Side chains at the interface of a minibinder and an acetyltransferase

The target was the [ribosomal protein bS18]-alanine N-acetyltransferase from the Terrabacteria group. Its site spanned strands, helices and loops, mixing glutamates with leucines and aromatic residues.

Target sequence: MVNVRKMEFRDIKKVVELEEKYLLESLGEKLLASELSEKNNGVSFYVIENDDVVIGYIGRYYFFQEAEVLNFVVDESYQRQGYGQKLFDKMVKDMKDVKKITLEVRASNIKGINFYTKNGFKQVGVRKKYYKNGEDALLLLKEFI

Starting binder, 72 residues: METLPEDAEIIVIDEDGNEHRFAVRVVPNPDDPDGEIIEVTVTEPLNPEVHRLLKRAARRLAEKYGLPARIV

The predicted pose of the binder on its target:
């Protein structure tokens, strides 16, 4: 059974595993625990479970009607099954008055770029040689009316 | 009513122990004619680690002063 819910402290280990396997920049156990323990900090994390196993997560900051995606990953074995879309939709639904969402994405992450484009994101900039491997980051923006 | 000091800075320390300093000021919000925004000025290229640390610091200022924040 597939379920999307808020991240809990017990999810941190699995989330760190996903970060380390799939992301160039991990938030890590200490930062995740800190952000989960703080009240009213504008940060929320959502996990998606398949048969009680966490297979992906999305994090965002939301303040003054503007949001930033922090990290977004789905286990490669579960991709292209709509799980990323379920995570993203839950995040957006919980931000009732959001006007803008921004994020950085690796220029080589074609699947991610296509996902964001399908969801109404447009490229608004580039951070040249942003990543350690010399890769650019694309700046993407979604506006709500 | 607290106001941000005129010469305020954000200081972040990366994993190698290097300090990175960023000027901070309150300016009129270009997207809201009645509002203000905290503007954080970047004078050096950002890498993902420093950028993440700067974003976290900027969020805490935004929450403290009740204003949106932008890294420029």

All structures and effects were computed, and none was measured by experiment. Each variant was built on the running best, and its changes were kept only if it ranked higher.

The first variant put arginine in place of the binder's Glu49, which had no steady target contact, and phenylalanine in place of Leu67, a loop residue grazing target Phe63 and Phe64. The model expected binding to hold. The new residues only brushed target Glu25 and Phe64, respectively, probably too lightly to matter.

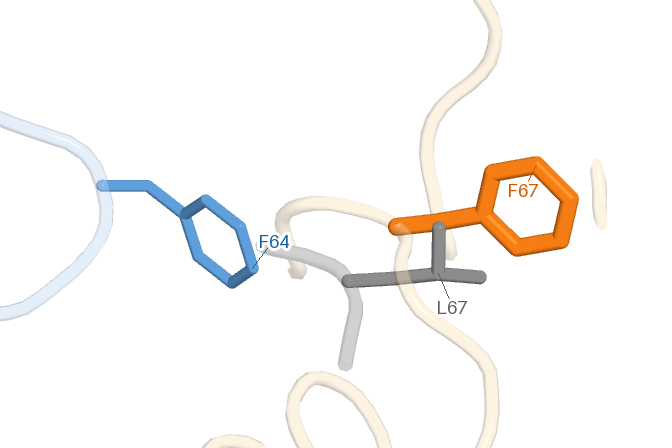
Phenylalanine in place of Leu67 near target Phe64, with the old side chain gray, the new one orange and the target blue. Throughout, dashed lines are the polar contacts of just the one model drawn; the discussion ignores those that don't recur across predictions.

Next came threonine in place of Glu63, which rested against target Asn41 from the binder's helix. The change appeared neutral in the prediction. Threonine skimmed target Asn40, Asn41 and Phe63, suggesting that the original packing contributed little here.

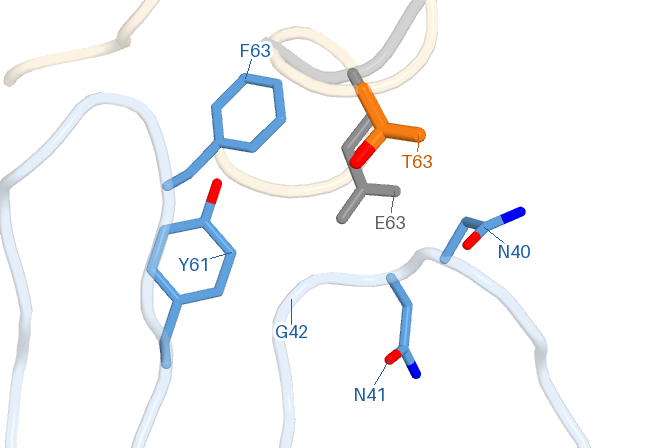
Threonine in place of Glu63, with target Asn40, Asn41 and Phe63.

Arginine in place of Ile13, a strand residue without steady target contact, accompanied histidine in place of Arg60, which formed a salt bridge from the helix to target Glu38. Predicted binding held steady. Arg13 found no partner and His60 scarcely reached Glu38, so that bridge seemed dispensable.

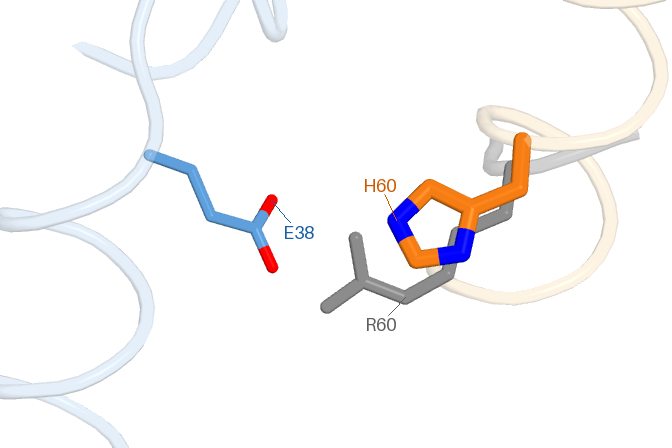
Histidine in place of Arg60, with target Glu38.

Lysine went in place of Arg56, a helix residue that touched target Leu31 and paired with Glu35, and arginine in place of Glu63, beside target Asn41. The model expected similar binding. Lys56 kept the salt bridge and hydrogen-bonded to target Ser34, while Arg63 lay against target Asn41 and Phe63, apparently an even trade.

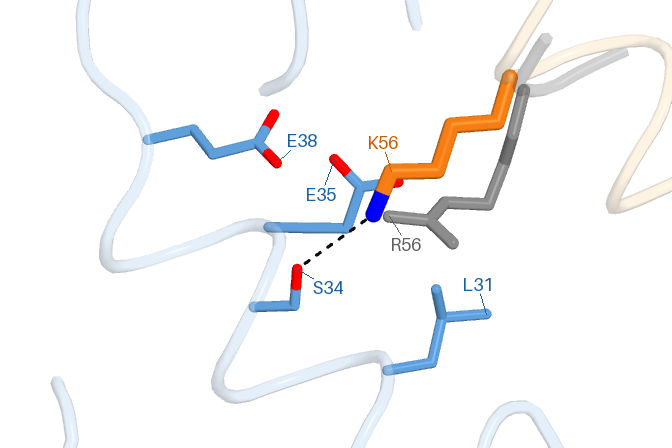
Lysine in place of Arg56, with target Leu31, Ser34 and Glu35.

Phenylalanine in place of Arg59, a helix residue paired with target Glu35 and touching Tyr61, came with methionine in place of Glu63, beside target Asn41. Computationally, the pair appeared neutral. Phe59 met target Asn41, Gly42, Tyr61 and Phe63, and Met63 also met Phe63. The added packing may have offset the lost bridge.

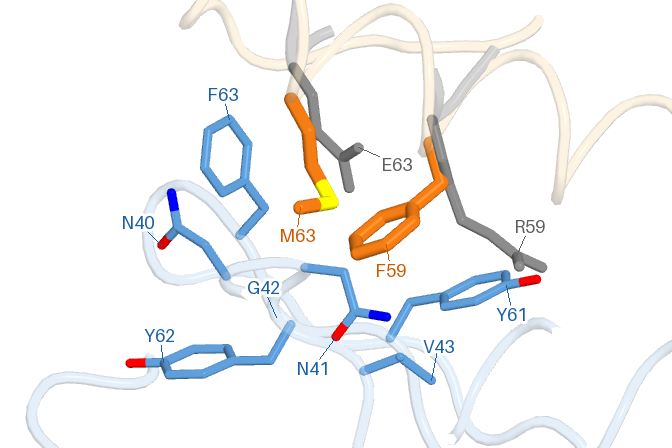
Phenylalanine in place of Arg59 and methionine in place of Glu63, with target Asn41, Tyr61 and Phe63.

The next variant put phenylalanine in place of Arg56 and tyrosine in place of Arg59. Both arginines had paired with target Glu35, while touching Leu31 and Tyr61, respectively. Predicted binding improved, and this became the running best. Phe56 settled against target Leu27, Leu31, Glu35 and Leu70, while Tyr59 met target Tyr61 and Leu70 and hydrogen-bonded to Glu68. The binder's Arg60 switched from target Glu38 to Glu35. Rings probably suited this leucine-rich patch better than charges, although neither change was tested alone.

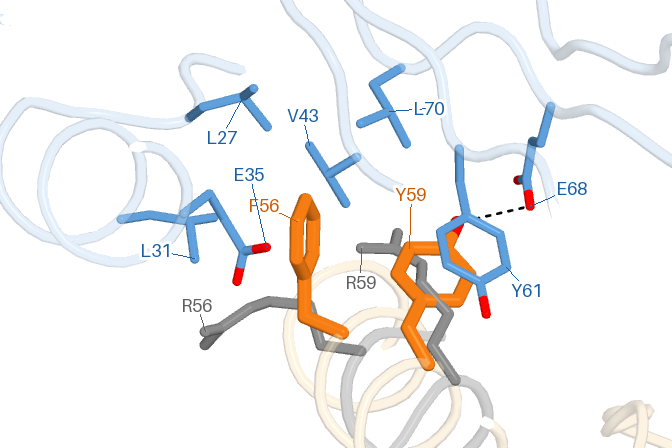
Phenylalanine in place of Arg56 and tyrosine in place of Arg59, with target Leu27, Leu31, Tyr61, Glu68 and Leu70.

Leucine then went in place of Tyr59, which touched target Tyr61, Leu70 and Glu68. The model expected binding to fall. Leucine reached target Tyr61 and Phe63 but lost Leu70 and the hydrogen bond, suggesting that tyrosine's reach and hydroxyl mattered.

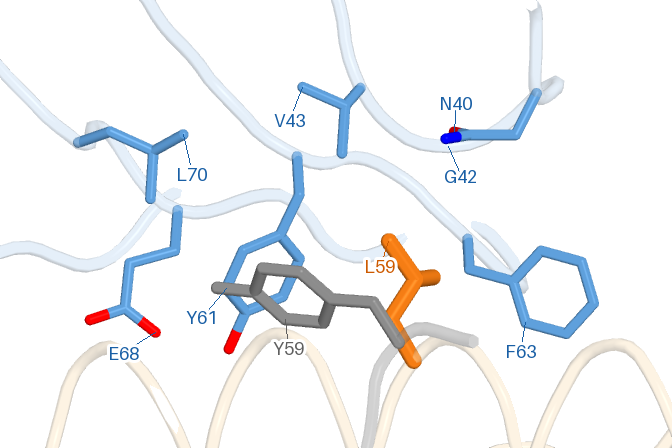
Leucine in place of Tyr59, with target Tyr61, Phe63, Glu68 and Leu70.

Glutamate in place of Leu46, a loop residue grazing target Tyr130, accompanied valine in place of Glu63, which now touched target Asn41 and Phe63 and hydrogen-bonded to the Gly42 backbone. The pair appeared to compromise modelled binding. Glu46 made no steady contact, Val63 kept the packing without the bond, and the binder's Pro48 lost target Tyr130. Either change could have been responsible.

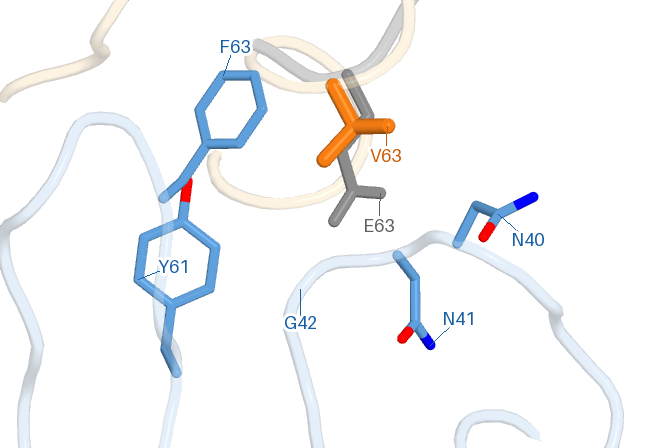
Valine in place of Glu63, with target Asn41, Gly42 and Phe63.

Phenylalanine went in place of Leu4, a loop residue with no steady target contact, and arginine in place of Glu63, the partner of target Gly42. Predicted binding deteriorated. Phe4 stayed unengaged, while Arg63 bridged to target Glu35 and Glu38 and bonded to the Asn41 backbone. These gains perhaps failed to replace the Gly42 and Phe63 contacts.

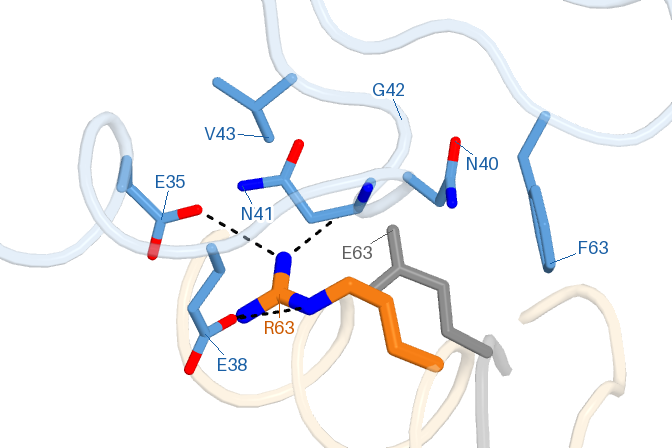
Arginine in place of Glu63, with target Glu35, Glu38, Asn41 and Gly42.

Arginine in place of His51, a helix residue hydrogen-bonded to target Tyr130, came with tyrosine in place of Phe56, among the target's leucines. The model expected binding to fall sharply. It could not place the binder reliably, so no contacts explained the loss. Burying a hydroxyl among leucines and disturbing the Tyr130 bond were both possible causes.

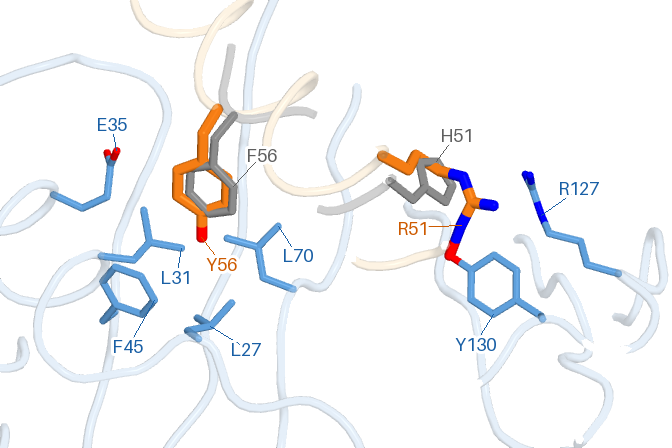
Arginine in place of His51 and tyrosine in place of Phe56, with target Leu27, Leu31, Leu70 and Tyr130.

Proline went in place of Glu63, bonded to target Gly42, and asparagine in place of Gly66, a loop residue brushing target Phe64. Together they appeared to weaken computed binding. Asn66 leaned on Phe64, but Pro63 retained only target Phe63. Proline lacks a backbone amide hydrogen and may also have strained the helix.

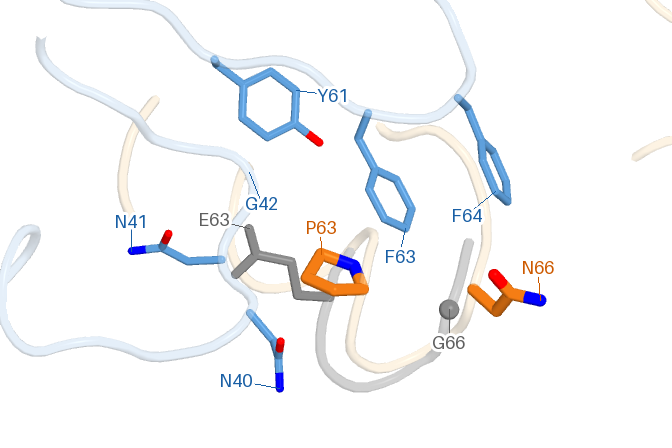
Proline in place of Glu63 and asparagine in place of Gly66, with target Gly42, Phe63 and Phe64.

Alanine went in place of Pro48, which lay early in the helix against target Glu25, Tyr130 and Tyr131. Predicted binding improved, making this the running best. Alanine kept those contacts and added a backbone-to-backbone hydrogen bond with Tyr130, probably through the amide hydrogen that proline lacked.

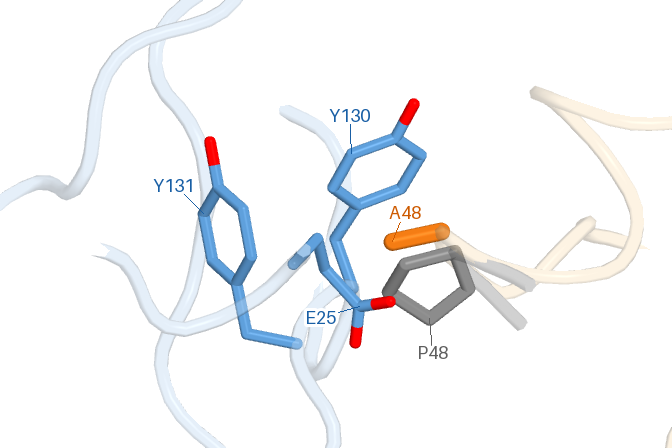
Alanine in place of Pro48, with target Glu25, Tyr130 and Tyr131.

Methionine in place of Ala48, against those same residues, accompanied proline in place of Arg60, the partner of target Glu35. The model expected a large drop in binding. Met48 preserved alanine's contacts, but Pro60 lost the salt bridge, and the binder's Glu63 lost target Asn41 and Gly42. A helix distorted by proline was a plausible cause, though methionine's bulk could not be excluded.

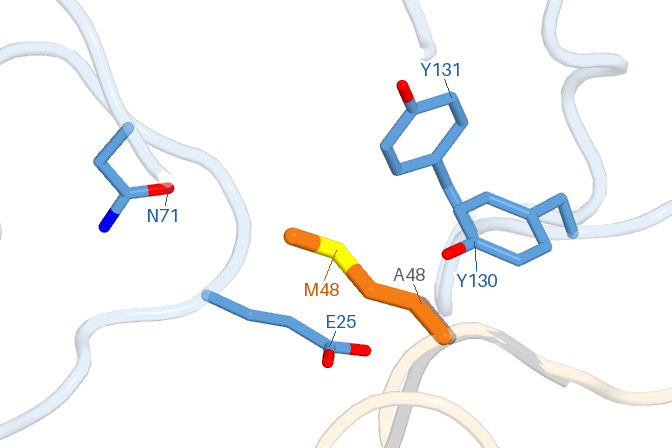
Methionine in place of Ala48, with target Glu25, Tyr130 and Tyr131.

Leucine in place of Arg60, still paired with target Glu35, was a single change. It appeared to compromise predicted binding. Leucine made no lasting contact, and the binder's Glu63 lost target Gly42 and Phe63. Since leucine suits helices, the missing charge was the likelier cause.

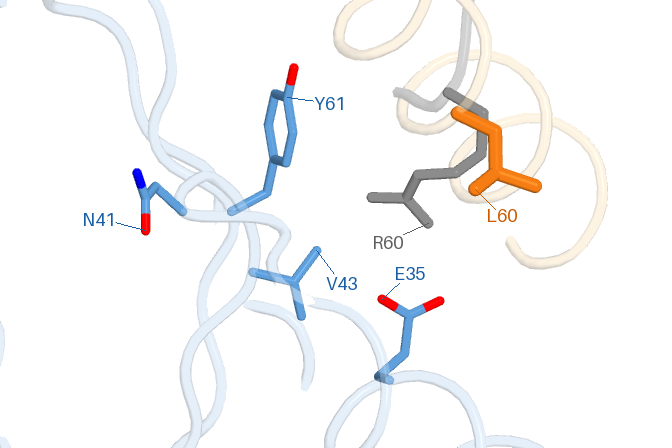
Leucine in place of Arg60, with target Glu35 and Asn41.

Valine went in place of Tyr59, which engaged target Tyr61, Glu68 and Leu70, and lysine in place of Pro68, a loop residue against target Phe64. Modelled binding deteriorated greatly. Lys68 kept the Phe64 contact, while Val59 reached only target Val43 and Tyr61. As with leucine, losing tyrosine's contacts probably hurt, though lysine may have contributed.

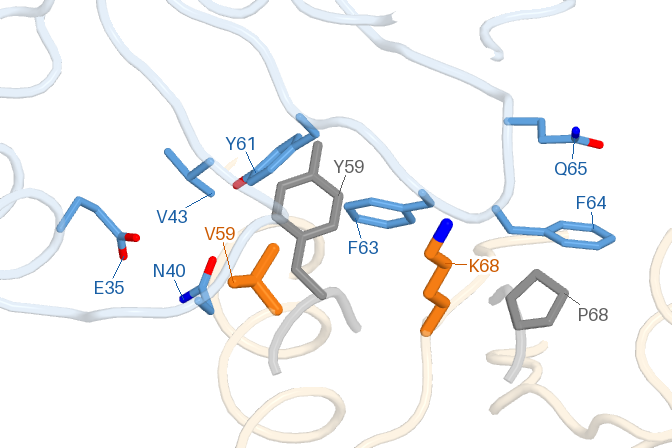
Valine in place of Tyr59 and lysine in place of Pro68, with target Val43, Tyr61 and Phe64.

Phenylalanine in place of Tyr59, hydrogen-bonded to target Glu68, came with arginine in place of Glu63, bonded to target Gly42. The model expected binding to fall. Phe59 met target Val43, Tyr61 and Leu70, but both hydrogen bonds disappeared. Arg63 paired with target Glu35 and Glu38 while the binder's Arg60 lost its bridge, suggesting that the arginines competed.

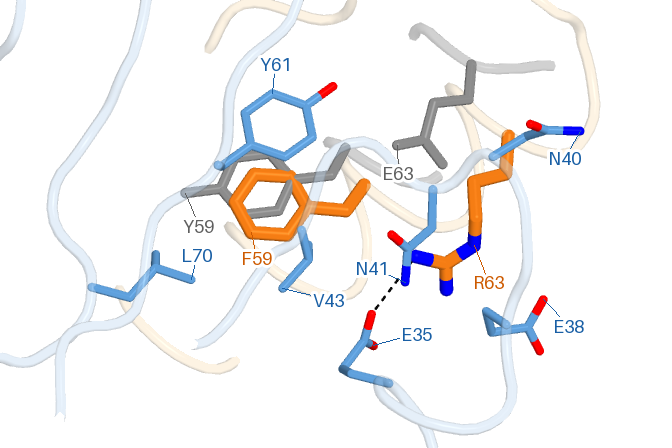
Phenylalanine in place of Tyr59 and arginine in place of Glu63, with target Glu35, Glu38, Tyr61 and Leu70.

Glutamine went in place of Gly66, which grazed target Phe64, and lysine in place of Ala69, a strand residue without steady target contact. Predicted binding improved, and both were kept. Gln66 only brushed target Phe63 and Phe64, whereas Lys69 formed a salt bridge with target Glu68. The binder's Arg70 lost both a bridge to target Glu66 and a close approach to the like-charged Lys100. The new bridge plausibly helped, but the changes were not separated.

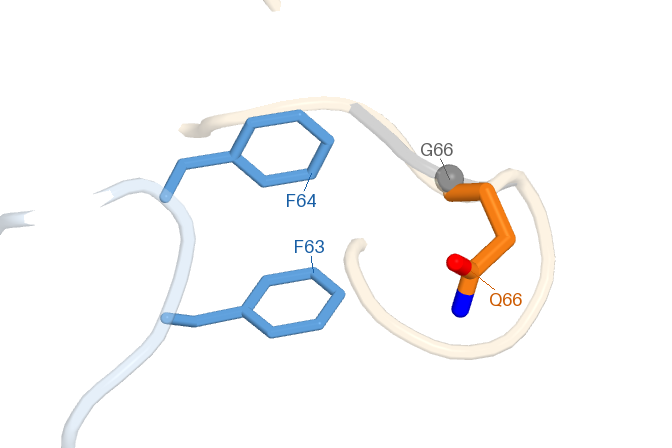
Glutamine in place of Gly66, with target Phe63 and Phe64.

This variant was the best overall, carrying Ala48, Phe56, Tyr59, Gln66 and Lys69. It ranked far above the start, with a confidently predicted interface.

Final sequence: METLPEDAEIIVIDEDGNEHRFAVRVVPNPDDPDGEIIEVTVTEPLNAEVHRLLKFAAYRLAEKYQLPKRIV

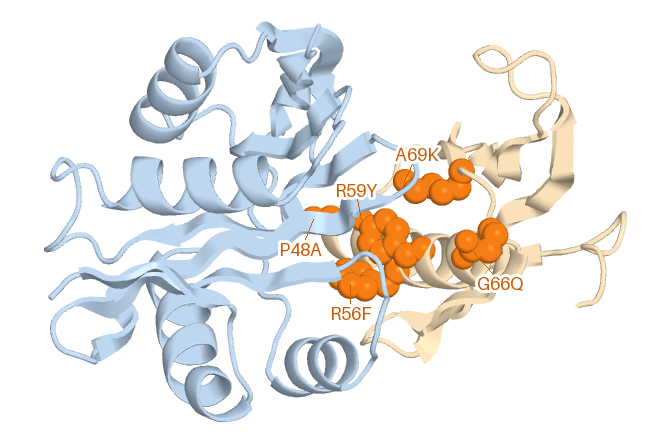
The final complex, with the target pale blue, the binder pale orange and side chains that differ from the start as orange spheres.

For this target, the predictions favored an interface carried mainly by one binder helix. At its center were phenylalanine at position 56, against the target's leucines, and tyrosine at 59, bonded to target Glu68. Alanine at 48 offered its backbone to target Tyr130, which the binder's His51 also engaged. Positive binder residues met the target's glutamates: Lys55 paired with Glu68 and Glu104, Arg60 with Glu35, and Lys69 with Glu68. Glutamate at 63 bonded to the target's Gly42 backbone, while the binder's Ala62 and Pro68 covered target Phe63 and Phe64.

The predictions disfavored smaller aliphatic residues at 59 and loss of the charge at 60. Less certainly, because the changes came in pairs, they argued against proline at 60 or 63, arginine at 51 together with tyrosine at 56, and replacing Glu63 once the two central aromatic residues were present.